User: The target is a plasmid stabilization protein from the Parcubacteria group.

Target sequence: MHRKLLFLHLSENDAREIAAYIADDNPTAAQRFRAAFGETTELLLRMPHIGSLRVSGKLALEDIRVVPVKDFERYFIFYRPIDEDIEIVRVLHGARDYASPF

Starting minibinder sequence: DMQKELDEVWKKIKAAKKAGDTKKALEFILESGKLAKKYAKDFPAGSYEARLLLQGYKDALKAASQ

This is the structural model for those sequences.
């Protein structure tokens, strides 16, 4: 199975901004975040439907799922399985900033 | 293989939803939850993977109860 990660432009910026935020306090932790993010997305490639469906009406219609980033579980990956691929939609802290439509 | 079993059941769910067969879709959702619970045992208790798989089981039970 040649399943691919497809990053929406906002999600690449999300991940970069989080790594930069962490690096301000601890550059080593920022590298670990990048590695953990990669491990988490590798899991999604193997098990696309492992994440929880969001129960909000808009999100339920869009089949968006969420998983915490491994070892950095205050950060969440919002993604959508699209047939053979995984679309990374956003990467957010605790969902506090984006409760709507999430 | 765990990946193949989960992928196959989700293909069945998608197909049942596309056909408008709500009863079949719910049956397959329950099957997916039972598989997730089964495979959670392949990981250490409380591990990241086990917690995600067990949440999938709980989600499936809630969906089927509606």
């Amino acid at each position: 199975m040649h399943r691919k990660l497809l990053f929406l432009h906002l999600s690449e910026n999300d991940a970069r901004e989080i790594a930069a935020y962490i690096a301000d306090d601890n550059p080593t932790a920022a590298q670990r975040f990048r590695a953990a993010f990669g491990e988490t997305t590798e899991l999604l490639l193997r098990m696309p439907h492992i994440g929880s469906l969001r129960v909000s009406g808009k999100l339920a219609l869009e089949d968006i799922r969420v998983v915490p980033v491994k070892d950095f579980e205050r950060y969440f990956i919002f993604y959508r399985p699209i047939d053979e691929d995984i679309e990374i939609v956003r990467v957010l802290h605790g969902a506090r900033d984006y409760a709507s439509p999430f | 293989d765990m990946q193949k079993e989960l992928d196959e059941v989700w293909k069945k769910i998608k197909a049942a939803k596309k056909a408008g067969d709500t009863k079949k879709a719910l049956e397959f959702i329950l099957e997916s939850g039972k598989l997730a619970k089964k495979y959670a045992k392949d990981f250490p208790a409380g591990s990241y993977e086990a917690r995600l798989l067990l949440q999938g089981y709980k989600d499936a039970l809630k969906a089927a109860s509606q």

Model: All the structures and effects on binding discussed here come from computer prediction, and none has been measured.

User: What does Leu52Phe do? The binder's Leu52, in its third helix, rests against target Ile50 and Pro68.

Model: This mutant is predicted to bind much more weakly, and no reliable bound arrangement emerges. Phenylalanine is hydrophobic like leucine, but its larger, rigid ring may not fit the same space. The starting design remains the parent sequence.

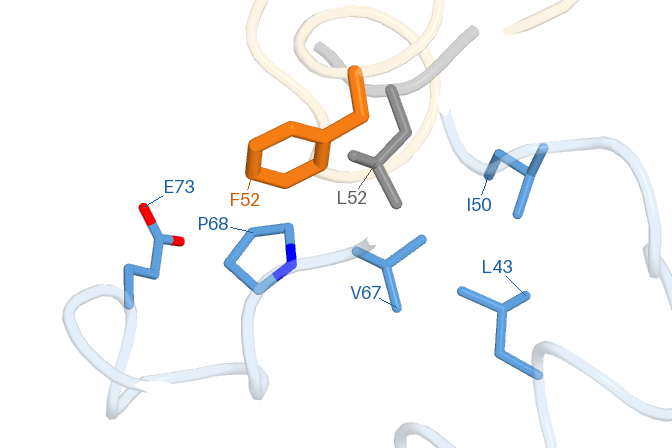
Leu52Phe is shown near target Ile50, Val67 and Pro68, with the old side chain in gray, the new one in orange and target residues in blue. Here and below, any dashes link polar atoms that lie close in one sampled model; a bond that most other predictions lack is treated as absent in the text.

User: What about Gln3Arg? Gln3, in the binder's first helix, lies against target Arg46.

Model: Predicted affinity is essentially unchanged, so the replacement is not kept. The arginine still touches Arg46, and binder Leu53 picks up target Met47. However, the new positive charge sits near the target's own Arg3, which may offset any gain.

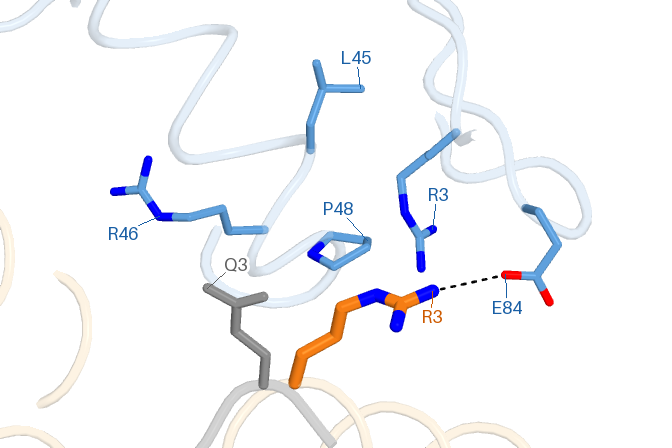
Gln3Arg is shown with target Arg3, Arg46 and Glu84.

User: Tyr48, in the binder's third helix, contacts target Leu43, Pro68 and Lys70 and hydrogen-bonds to the Pro68 backbone. How does Tyr48Leu fare?

Model: Computed binding goes down sharply, leaving no trustworthy placement for the binder. Leucine is shorter and lacks a flat ring, so it probably cannot span the surface that tyrosine covers. Tyr48 stays.

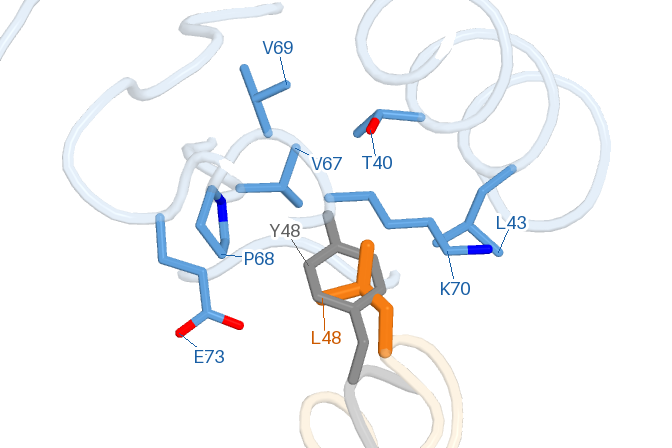
Tyr48Leu is shown among target Leu43, Pro68 and Lys70.

User: And Leu6Phe? Leu6, in the binder's first helix, only grazes target Met47.

Model: The mutant is predicted to bind more tightly and becomes the parent sequence. Phe6 settles against Met47, and binder Leu53 now touches that methionine too. The larger side chain seems to close a gap, and methionine's flexible, sulfur-containing chain is a good partner for an aromatic ring.

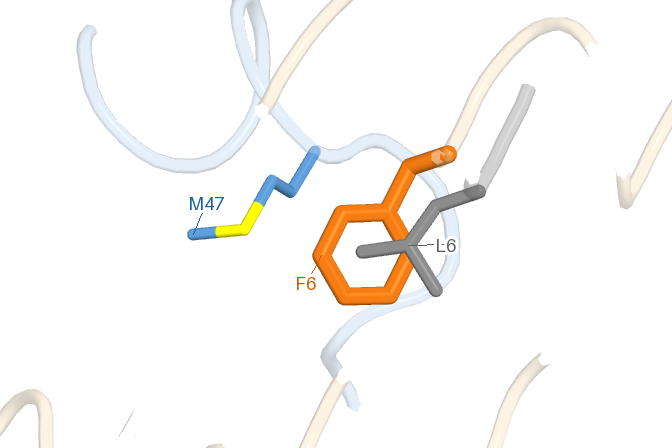
Leu6Phe is shown beside target Met47.

User: What happens with Tyr48Pro+Glu49Lys? Binder Tyr48 sits on target Leu43, Pro68 and Lys70, and its neighbor Glu49 forms a salt bridge with Lys70.

Model: Predicted affinity falls steeply, and the complex has no dependable structure. Proline removes the aromatic ring and can strain a helix, while lysine puts a positive charge where a negative one paired with Lys70. Either could be responsible, and both are dropped.

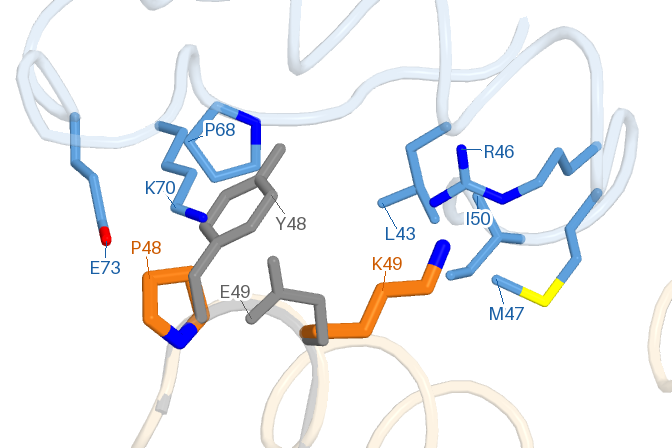
Tyr48Pro+Glu49Lys is laid onto the earlier design's pose, near target Leu43, Pro68 and Lys70.

User: How about Tyr48Trp, at that same binder position against target Leu43, Pro68 and Lys70?

Model: It is predicted to diminish binding greatly, so the parent sequence stands. Tryptophan keeps a hydrogen bond to the Pro68 backbone and touches target Thr40, Leu43, Lys70 and Glu73, but no longer packs against Pro68. The double ring may be the wrong shape here, and the hydrogen bond is apparently not enough to compensate.

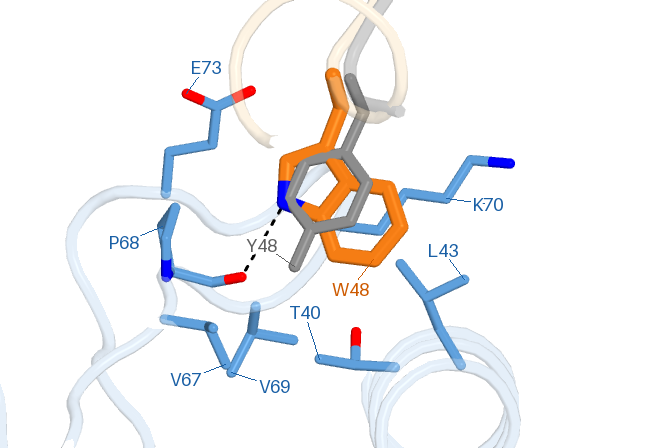
Tyr48Trp is shown with target Thr40, Leu43, Pro68, Lys70 and Glu73.

User: What does Leu52Trp do to the binder leucine that touches target Ile50 and Pro68?

Model: Computed binding drops a long way, and Leu52 is retained. The tryptophan lies along target Ile50, Gly51, Ser52, Val66, Val67 and Pro68, hydrogen-bonding to the backbones of Ile50 and Val66. But the binder shifts. Although its Glu49 gains target Ile50, its Gln3 and Phe6 lose target Arg46 and Met47. Making room for the bulky ring seems to cost the first helix part of its grip.

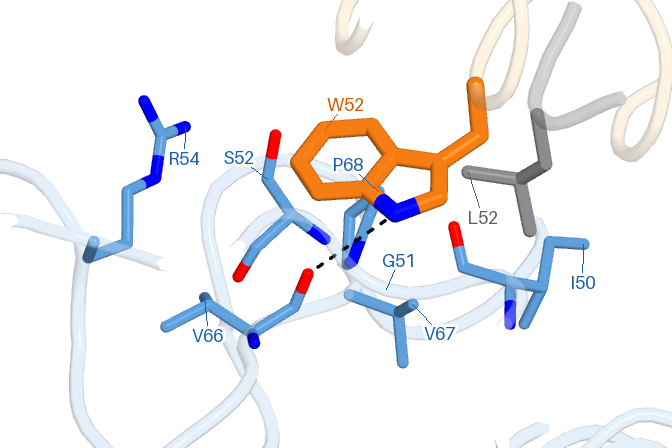
Leu52Trp is shown with target Ile50, Gly51, Ser52, Val66, Val67 and Pro68.

User: Trp10, in the binder's first helix, leans on target His49. What is the effect of Trp10Arg?

Model: This mutant is predicted to bind far more weakly and is set aside. Arginine still touches His49 and forms a salt bridge with target Glu84, but it also approaches the positive target Arg3. Elsewhere, binder Leu52 loses target Pro68, and binder Asp59 loses a hydrogen bond to target Ser52. Tryptophan's broad ring may help seat the binder in a way a flexible chain cannot.

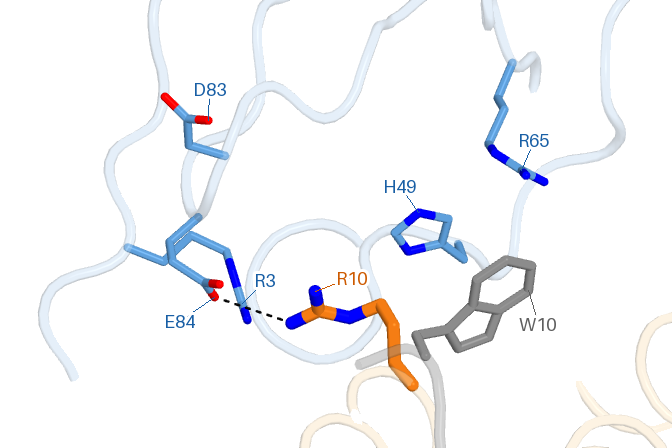
Trp10Arg is shown with target Arg3, His49 and Glu84.

User: And Tyr48Ile, replacing the binder ring that meets target Leu43, Pro68 and Lys70?

Model: Predicted affinity falls heavily, with no convincing bound structure, so this replacement is discarded. As with leucine, hydrophobicity alone does not suffice. A short, branched side chain probably lacks the reach and flat face that suit this patch.

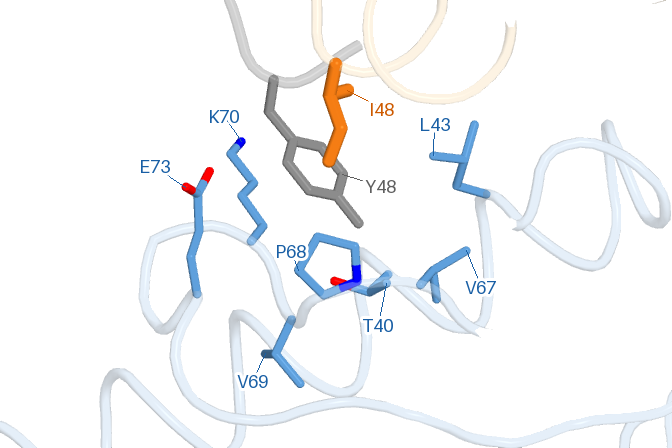
Tyr48Ile is shown among target Leu43, Pro68 and Lys70.

User: What comes of Trp10Leu, where the binder's tryptophan contacts target His49?

Model: Computed binding goes down substantially, and Trp10 stays. Leucine still touches His49, so the contacts alone do not explain the loss. Since charged and uncharged replacements both fare poorly, the size or aromatic surface of tryptophan is probably what matters.

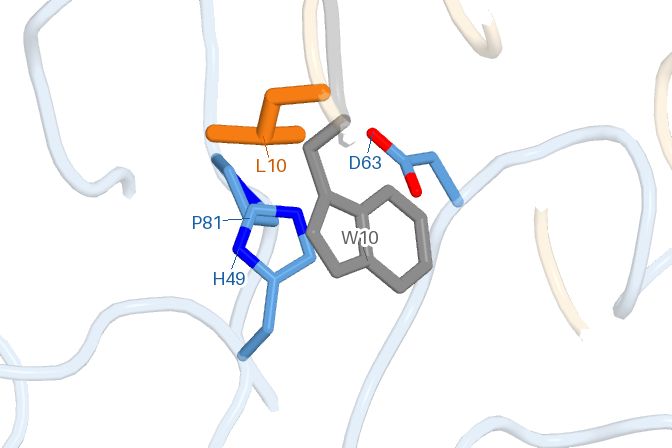
Trp10Leu is shown near target His49, Asp63 and Pro81, with the old binder laid onto the new pose.

User: Asp59, further along the binder's third helix, hydrogen-bonds to target Ser52. What about Asp59Pro?

Model: The replacement is predicted to diminish binding severely and is not adopted. Proline cannot make that hydrogen bond and only brushes target Leu53 and Val55. The binder moves, so its Leu52 reaches target Val67 and its Tyr57 bonds to the target His49 backbone, while its Phe6 leaves target Met47. Both the lost polar contact and a distorted helix could contribute.

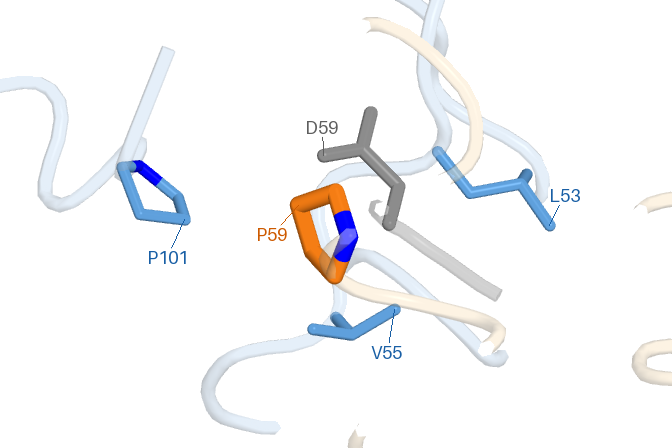
Asp59Pro is shown near target Leu53 and Val55, with the old binder laid onto the new pose.

User: How does Glu49Asp+Leu52His fare? Binder Glu49 pairs with target Lys70, and binder Leu52 rests on target Ile50 and Pro68.

Model: The mutant is predicted to bind much more weakly, and its position on the target is uncertain. Aspartate keeps the charge with less reach, while histidine brings a polar ring to a hydrophobic spot. That would fit the other ring replacements of Leu52, but the two effects cannot be separated. Neither is kept.

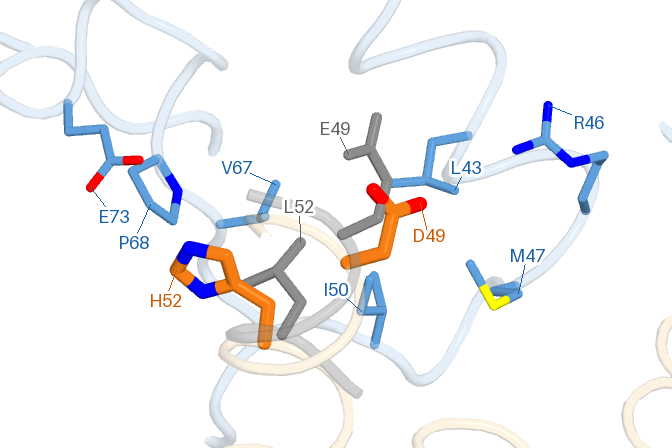
Glu49Asp+Leu52His is shown near target Leu43, Ile50, Val67 and Pro68.

User: What about Gln3Asn+Tyr48Phe? Binder Gln3 touches target Arg46, while binder Tyr48 contacts target Leu43, Pro68 and Lys70 and bonds to the Pro68 backbone.

Model: Predicted affinity rises, and this mutant, which retains Phe6, becomes the parent sequence. Asn3 hydrogen-bonds to the Arg46 backbone. Phe48 gives up tyrosine's hydrogen bond but keeps its packing partners and adds target Thr40.

The binder also shifts. Its Phe6 moves from target Met47 to His49, and its Trp10 gains target Leu53 and Asp63. The salt bridges from binder Asp7 to target Arg3 and from binder Glu49 to target Lys70 disappear. Neither replacement can be credited alone, but position 48 appears to need a six-membered aromatic ring more than a hydroxyl.

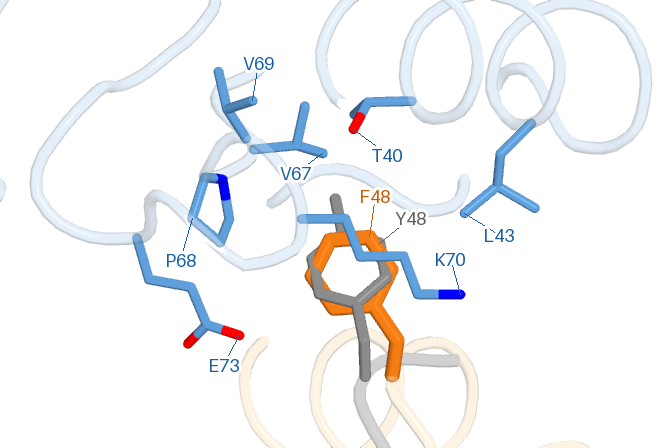
Tyr48Phe is shown with target Thr40, Leu43, Pro68 and Lys70.

User: Gly56, in the binder's third helix, makes only faint contact with target Ser52. What does Gly56Asn do?

Model: It is predicted to boost binding, so Asn56 joins the parent sequence. The asparagine hydrogen-bonds to the backbone of target His49, Ile50 and Gly51. Loops often leave backbone groups available, and a short amide that can both donate and accept hydrogen bonds seems well matched to this one.

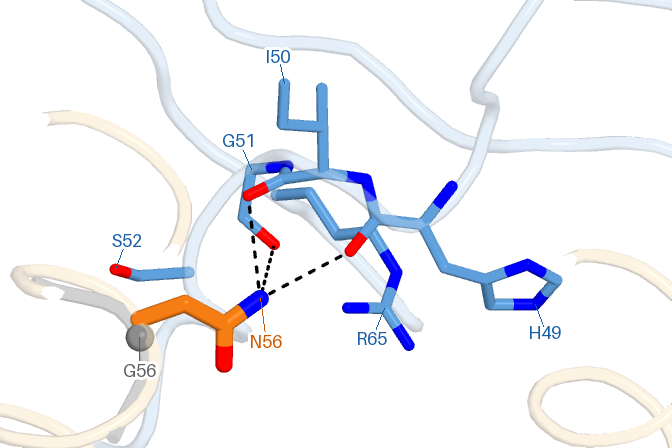
Gly56Asn is shown beside target His49, Ile50, Gly51 and Ser52.

User: And Leu52Phe+Leu53Pro? Binder Leu52 now touches target Ile50, Val67 and Pro68, and binder Leu53 touches target Met47 and Ile50.

Model: Computed binding plunges, and no credible complex is found. Phe52 is already unfavorable alone in the starting design, and proline may additionally bend the helix and strip packing from Met47 and Ile50, though its share is unknown. Both leucines remain.

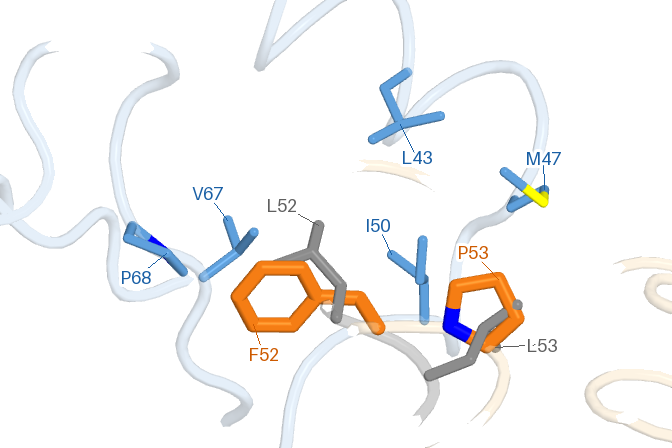
Leu52Phe+Leu53Pro is shown with target Met47, Ile50, Val67 and Pro68.

User: Arg51, in the binder's third helix, forms a salt bridge with target Glu73. What happens with Arg51His?

Model: Predicted affinity holds about level, and the parent sequence keeps Arg51. Histidine makes no lasting contact with the target, which suggests the salt bridge adds little, perhaps because water competes for both charges.

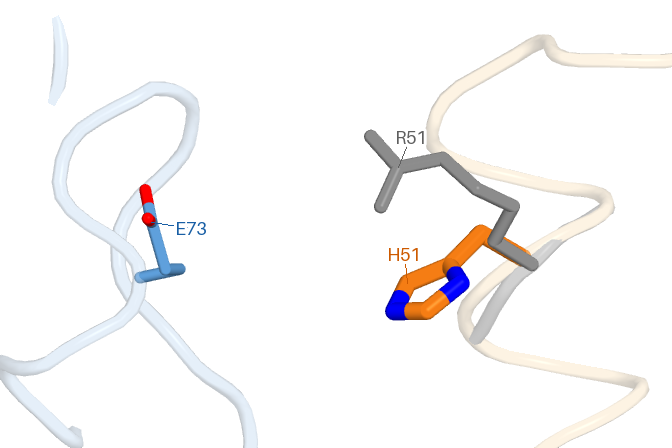
Arg51His is shown with target Glu73.

User: What about Lys14Asn+Thr22His? Lys14, in the binder's first helix, now has no consistent target contact, and Thr22, in the second, touches target Leu59.

Model: Computed binding barely changes, and the pair is not carried forward. Neither new residue engages the target steadily. The contact between Thr22 and Leu59 therefore looks dispensable, and both positions are probably peripheral.

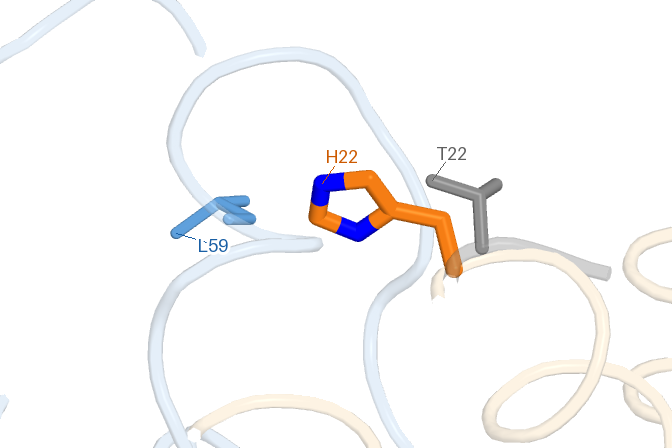
Thr22His is shown beside target Leu59.

User: Which design comes out best overall?

Model: It is Gln3Asn+Leu6Phe+Tyr48Phe+Gly56Asn, which is predicted to bind far more tightly than the starting design, with a confidently modelled interface.

Its sequence is: DMNKEFDEVWKKIKAAKKAGDTKKALEFILESGKLAKKYAKDFPAGSFEARLLLQNYKDALKAASQ

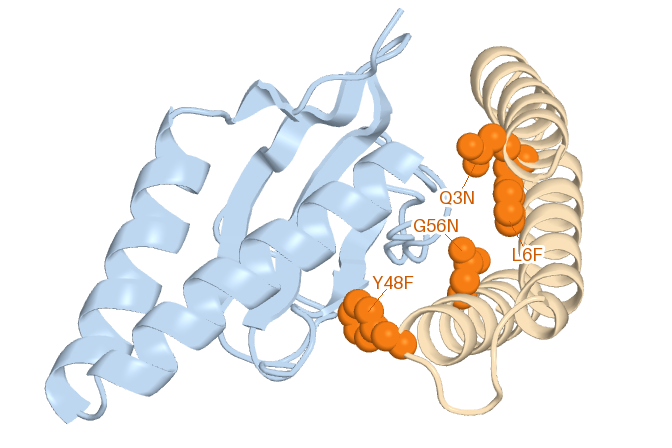
The final complex is shown with the target in pale blue, the binder in pale orange and the side chains that differ from the start as orange spheres.

User: What does this target want from a binder?

Model: The predictions favor closely fitted hydrophobic side chains on the binder's third helix. Position 48 suits a single aromatic ring, phenylalanine or tyrosine, against target Leu43, Pro68 and Lys70. Position 52 suits leucine against target Ile50, Val67 and Pro68, with binder Leu53 covering target Met47 and Ile50. On the first helix, aromatic Phe6 and Trp10 are favored, and both end up against target His49.

Short polar side chains complete the modelled interface. Binder Asn56 bonds to the target loop backbone from His49 to Gly51, and binder Asp59 bonds to target Ser52 and pairs with target Arg96. Binder Asn3 reaches the target Arg46 backbone, though its separate value is unknown. Binder positions 14, 22 and 51 appear more tolerant.

The predictions argue against aliphatic side chains or tryptophan at binder position 48, bulky rings at 52, replacing Trp10 with leucine or arginine, and proline in the third helix. Extra contacts at one position do not guarantee better predicted binding, especially when they displace packing elsewhere.